Mutating a minibinder against GrpE

The target was Protein GrpE, with this sequence: MSPDSSKEELQAEADETEVVSSETETPADSPIEDEKDELSQLISERDSYLDDLQRVTAEFSNFRKQSAKRSAEVGARSQAELIEKLLPVLDACDLAIEHGANDVAPIREALITAFEPSGLQVLDPLDSVFDPTCHEAVLHEASEENQGSNEQIVIEVLRRGYIWSDHVLRPAMVKVRG

The binder started from this sequence: GEDELEEIAEKILKKILKQIKKMAKRGNKKGAAYLIKLAYMIVLAITGDKKKAKRVEKKYKKIAKKLQ

In silico complex, binder last:
Amino acid sequence: MSPDSSKEELQAEADETEVVSSETETPADSPIEDEKDELSQLISERDSYLDDLQRVTAEFSNFRKQSAKRSAEVGARSQAELIEKLLPVLDACDLAIEHGANDVAPIREALITAFEPSGLQVLDPLDSVFDPTCHEAVLHEASEENQGSNEQIVIEVLRRGYIWSDHVLRPAMVKVRG
Amino acid sequence: GEDELEEIAEKILKKILKQIKKMAKRGNKKGAAYLIKLAYMIVLAITGDKKKAKRVEKKYKKIAKKLQ
Repeated sequence: MSPDSSKEELQAEADETEVVSSETETPADSPIEDEKDELSQLISERDSYLDDLQRVTAEFSNFRKQSAKRSAEVGARSQAELIEKLLPVLDACDLAIEHGANDVAPIREALITAFEPSGLQVLDPLDSVFDPTCHEAVLHEASEENQGSNEQIVIEVLRRGYIWSDHVLRPAMVKVRG
Repeated sequence: GEDELEEIAEKILKKILKQIKKMAKRGNKKGAAYLIKLAYMIVLAITGDKKKAKRVEKKYKKIAKKLQ
């Protein structure tokens, strides 16, 4: 009888009970069946609680992972928003320096240097080849010579651009020739 | 995080104050006023704390006045 063999396997594992001799006393079918049913029900309830605990633990672990990921993503976005608020300050520095307020230059440099380790890069591409991924050409000057170059050259930087951690925050506004 | 931003702000403010004192001693009232406003804008942008930016602005105005 397969069911009784399975039950004996369970009893063999619970060797600590010298009540193993309960079989020796040839227990009455009715009382033993009632005890088996009650024990089986308690084991089933325990296993159900363990499964629930495992599921809740896994769900909590997943929730903690997602919360940490979300928190990191919010932090990175906040840094970009902070740097975007500094761009008007840097523009004000640039304007003042252009009008001869050279004492502003060390302040502008200190701002740039303070944020370079965190990922700030300045786009000031005068005399460089125009790069549409990070430059915005708002003025064009035709080349007077047909020298065969297909490249547009930045001949004036109207407003500096900025990169933050490999993302273009704002392109440089430029005048190009070509 | 926040401690790093405060440290950056303090470094930049020291440099701004040095230039404010320089302009005030030379009698450049407009230049000093411009740098004081720049200090306000920088503190506000870095810390997001308007009250702190106002305190720095008032402090630097007093310093510039005494050197003029």

All structures and outcomes described here were computed, and none was measured in an experiment.

The first candidate carried L5D/I8M and was predicted to interact with the target far more weakly than the starting design, which remained the running best. In the binder's first helix, Leu5 had rested against target Leu82, and Ile8 against target Ala114 and Phe115. The mutated binder could not be placed reliably. Aspartate brings a charge to a nonpolar contact, and methionine is more flexible than branched isoleucine, but this pairing could not show which change mattered.

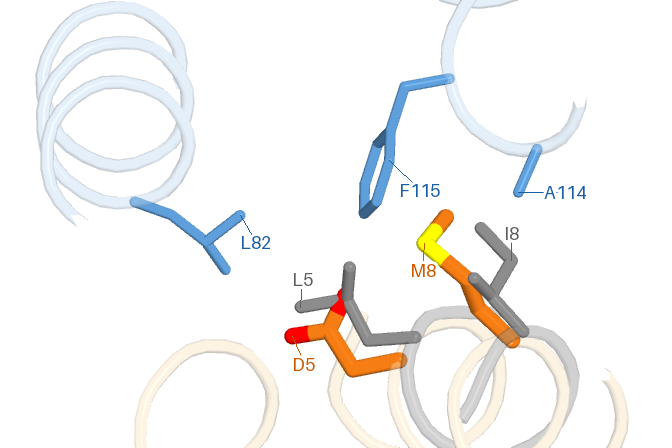
L5D/I8M laid onto the earlier pose near target Leu82, Ala114 and Phe115, with old side chains gray, new ones orange and target residues blue. Dashes in these pictures mark polar contacts in a single prediction; only those that persist from model to model count as bonds in the text.

Once K62R was introduced, the binder was predicted to bind more tightly. Position 62, in the third helix, made no lasting contact with the target as either lysine or arginine, and both are positively charged, so the contacts did not explain the gain. K62R was carried forward.

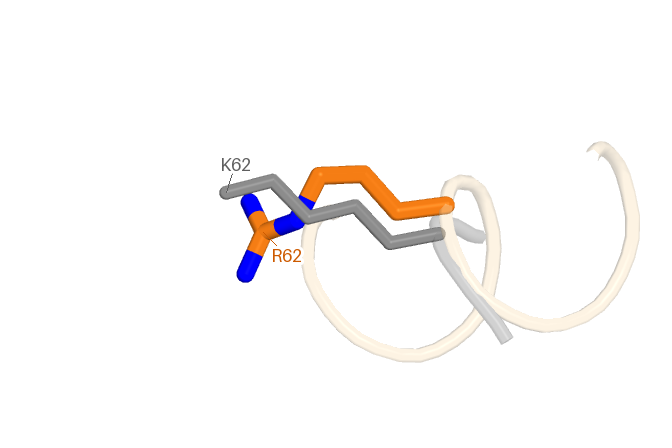
K62R, with no target residue near enough to be drawn.

The prediction for I12A/L38A amounted to a large setback. Binder Ile12, in the first helix, had met target Ala110 and Leu111, while binder Leu38, in the second, had met target Cys93 and Ile107. With alanine at both positions, no dependable binding arrangement emerged. The lone methyl groups probably left too much of this nonpolar surface uncovered, though the loss could not be divided between the mutations. Neither was kept.

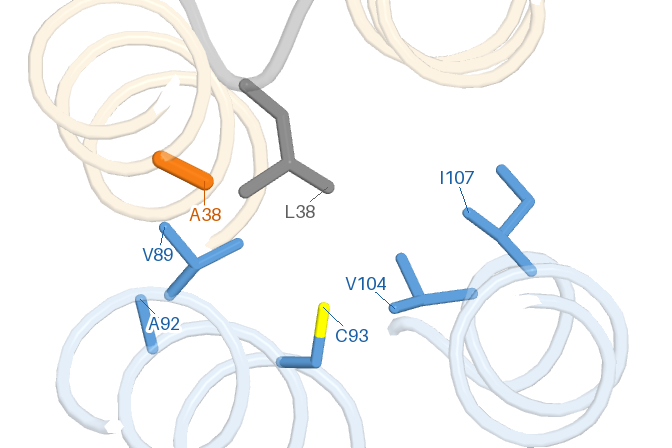
L38A beside target Val89, Ala92, Cys93, Val104 and Ile107.

L38I was expected to strengthen the complex greatly, and it entered the running best. Binder Ile38 kept the contact with target Cys93 but touched Val104 in place of Ile107, and the binder shifted. Its Gln19 gained a hydrogen bond to the backbone of target Asp103, and its Leu35 reached target Val104. Binder Tyr34 settled against target Ala101, giving up Val104 and a hydrogen bond to the backbone of Ala92. Isoleucine has the same size as leucine but branches nearer the backbone, so the gain plausibly came from a shape that seated the helix better.

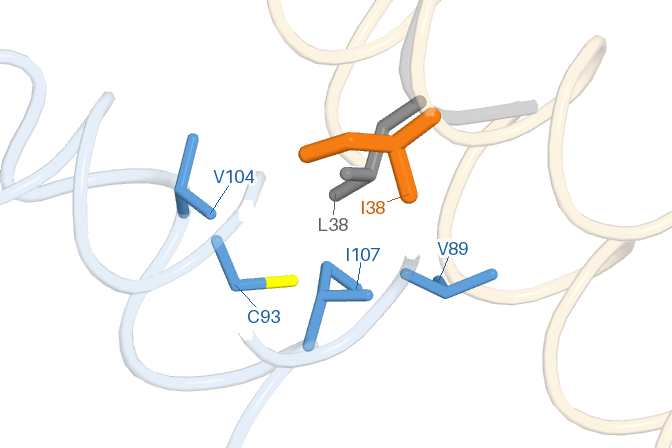
L38I near target Val89, Cys93, Val104 and Ile107, with the old binder laid onto the new pose.

What Q19Y did to predicted binding, relative to the running best, was essentially nothing. In the first helix, binder Tyr19 lay against target Pro106 and Ile107, replacing glutamine's hydrogen bond to the backbone of target Asp103. Binder Arg26 also lost its salt bridge to that aspartate. The ring's new packing may have roughly offset the lost polar interactions. Gln19 stayed.

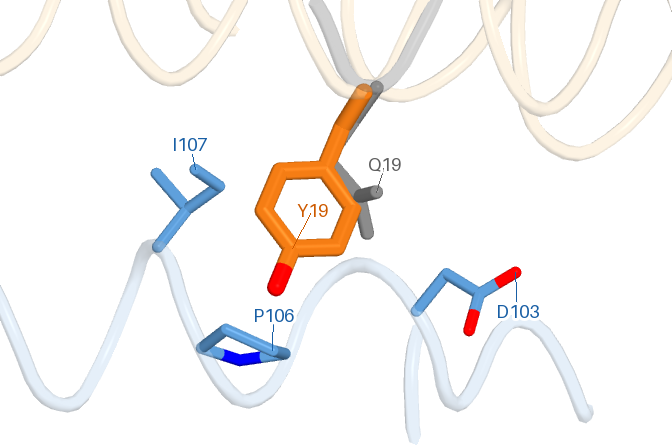
Q19Y beside target Asp103, Pro106 and Ile107.

In terms of modelled binding, L5D/T47S left the binder on par with the running best, and it was not adopted. The pose shifted, and binder Asp5 still touched target Leu82 but lacked leucine's contact with Phe115. In the second helix, binder Ser47 lost the contact that threonine had made with target Phe63. Tolerance of Asp5 here suggested that I8M, alone or in combination, had hurt the first candidate, although the rest of the binder had changed since then.

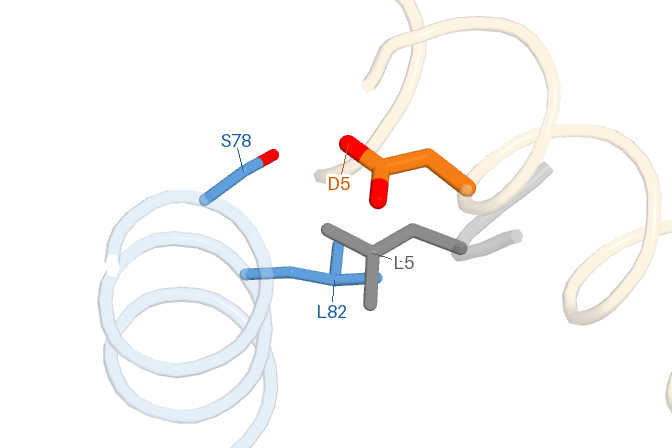
L5D near target Ser78 and Leu82, with the old binder laid onto the new pose.

Carrying Y60L, the binder formed a predicted interaction that roughly matched that of the running best. Its Tyr60, in the third helix, had no consistent partner on the target, and leucine only grazed target Val56. Elsewhere, binder Glu2 and Glu6 gained hydrogen bonds to target Ser71 and Ser67, respectively. Such bonds compete with water, which may be why they brought no clear benefit. The mutation was set aside.

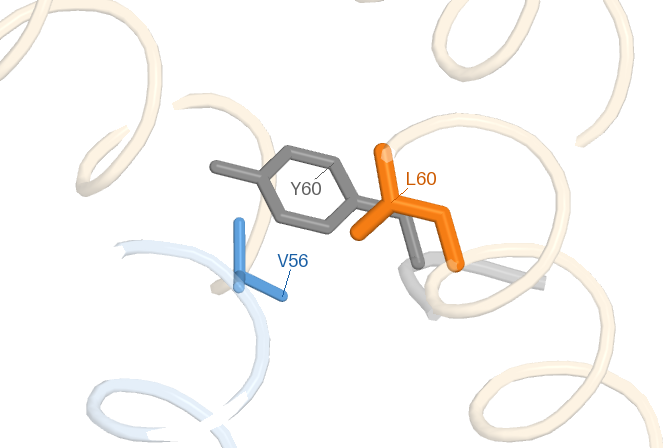
Y60L beside target Val56.

With K66H in place, the modelled binding became neither tighter nor weaker. Binder Lys66, also in the third helix, had only brushed target Ser48, and histidine held no regular contact. Although the pose moved, there was apparently little to lose by replacing this long, charged side chain. Lys66 was retained.

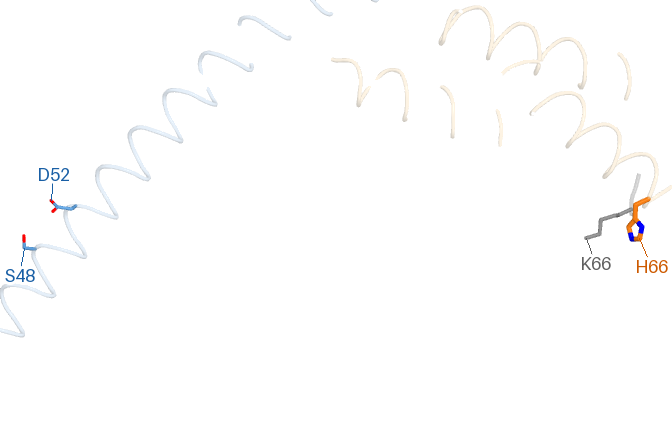
K66H near target Ser48 and Asp52.

For L35N/I38F, the computed result was a severe setback. In the binder's second helix, Leu35 and Ile38 had both leaned on target Val104, with Ile38 also meeting target Cys93. The candidate had no trustworthy placement on the target and was dropped. Asparagine may have put a polar amide against a nonpolar patch, and phenylalanine may have been too bulky for isoleucine's space. Either or both could have been responsible.

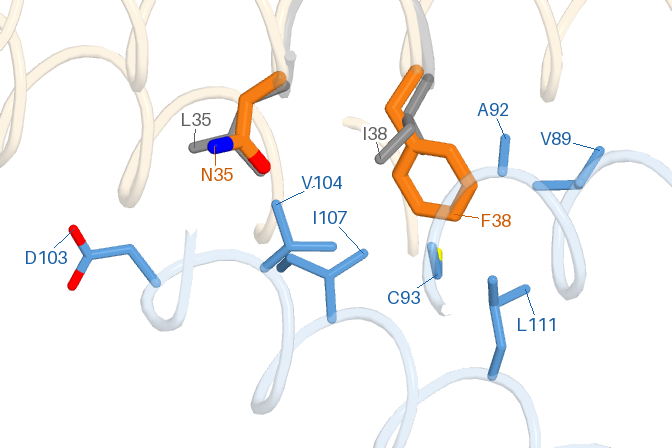
L35N/I38F laid onto the earlier pose, among target residues including Val89, Cys93, Val104 and Ile107.

E7R/E10R was expected to leave the strength of the complex about unchanged. Both mutations turned negative charges positive in the first helix. Binder Glu10 had lain against target Phe60, whereas Glu7 had no stable partner, and in the shifted pose neither arginine found one. The Phe60 contact therefore seemed dispensable, and the running best kept its glutamates.

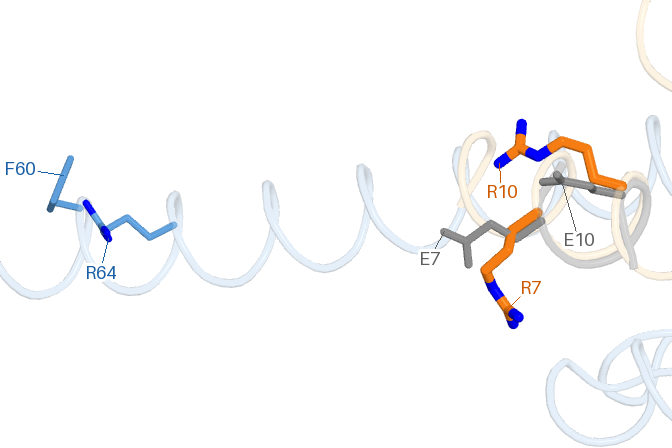
E7R/E10R near target Phe60 and Arg64.

The effect of E2Q/G31T on predicted binding was to improve it, and both mutations were carried forward. Near the start of the first helix, binder Glu2 had skimmed target Ser71 and Leu82, while Gln2 made no persistent contact. In the second helix, binder Thr31 reached target Ala101 and Asp103, where glycine had offered no side chain. Binder Lys30 now rested against target His99 and binder Tyr34 hydrogen-bonded to it, although the salt bridge from binder Arg26 to target Asp103 disappeared. Threonine filling space beside the target's loop was a plausible explanation, but neither mutation was tested alone.

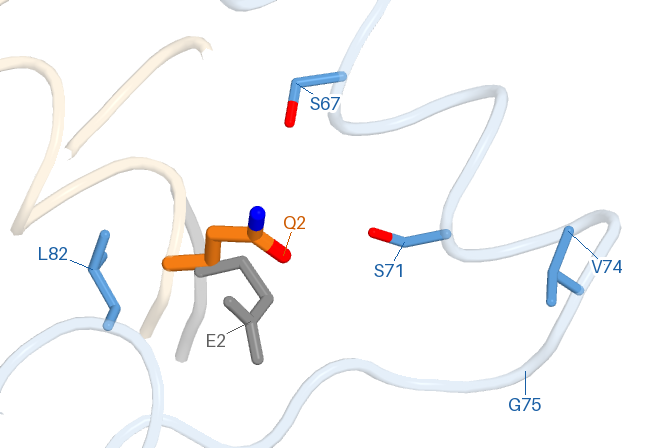
E2Q near target Ser67, Ser71, Val74, Gly75 and Leu82.

As for binding the target, K21I was predicted to put the binder level with the running best. Binder Lys21, in the first helix, had no settled contact, and isoleucine made only glancing contact with target Tyr49. Binder Glu10 gained a salt bridge with target Arg64, and binder Leu13 met target Phe60. These additions lay outside the main patch and apparently added little, so K21I was not kept.

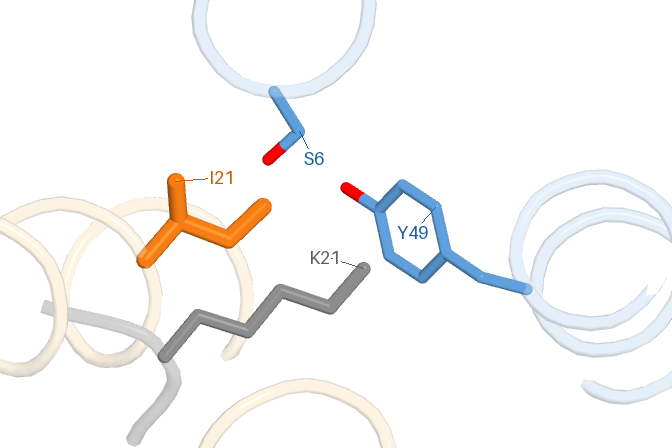
K21I near target Ser6 and Tyr49.

Carrying D49S, the binder was computed to hold the target about as well as the running best did. Position 49, in a binder loop, did not engage the target consistently as aspartate or serine, so its charge probably mattered little to the interface. Asp49 remained.

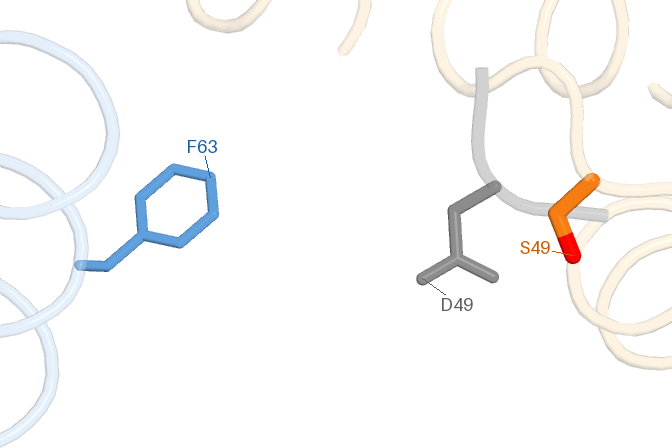
D49S near target Phe63.

Once L17D was introduced, predicted binding was neither stronger nor weaker. Neither leucine nor aspartate at this first-helix position kept in contact with the target, which may explain why the charge was tolerated. Binder Leu5 picked up target Ile83 and Trp164, and binder Leu13 met target Phe60, without evident benefit. The mutation was left behind.

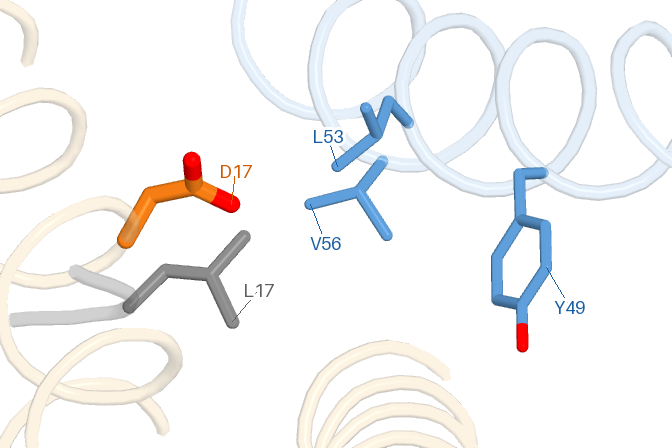
L17D near target Tyr49, Leu53 and Val56.

For E10R alone, the prediction came to a neutral change, and it was not adopted. Binder position 10 had no regular target partner before or after the mutation. The pose shifted and binder Lys15 gained a contact with target Pro106. As with E7R/E10R, the sign of the charge here seemed unimportant.

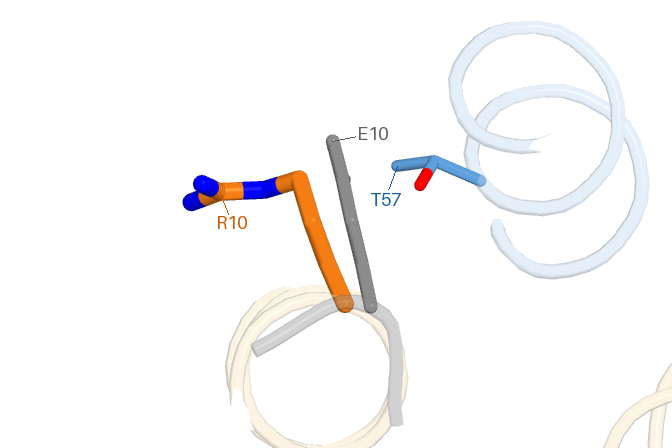
E10R near target Thr57, with the old binder laid onto the new pose.

The best design overall carried E2Q/G31T/L38I/K62R. Its interface was modelled with confidence, and it was predicted to bind far better than the starting design.

Its sequence was: GQDELEEIAEKILKKILKQIKKMAKRGNKKTAAYLIKIAYMIVLAITGDKKKAKRVEKKYKRIAKKLQ

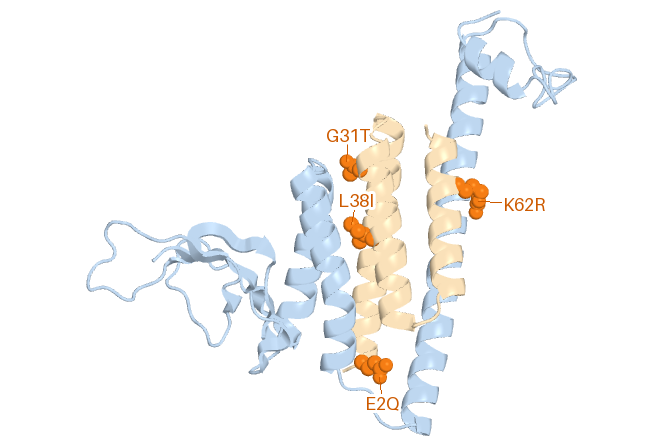
The whole final complex, with the target pale blue, the binder pale orange and side chains that differ from the start as orange spheres.

The predictions favored a binder that covered the target's nonpolar helical surface with two helices. From the first, binder Leu5 met target Gln79, Leu82 and Phe115, Ile8 met Phe115, Ile12 met Ala110 and Leu111, and Ile16 met Ile107. From the second, binder Leu35 met target Val104, Ile38 met Cys93, Met41 and Ile42 shared Val89, and Ala45 met Lys85. Aliphatic side chains suited this core, and the clearest preference was for isoleucine over leucine at position 38.

Around target His99 to Asp103, the favored design combined packing with hydrogen bonding through binder Gln19, Met23, Lys30, Thr31 and Tyr34, although tyrosine served about equally at position 19. Arginine was favored at binder position 62 for no visible reason. The predictions argued against shrinking binder positions 12 and 38 together, pairing a polar residue at 35 with an aromatic one at 38, or combining Asp5 with Met8. Charge changes and extra contacts outside the core generally made little difference to predicted binding.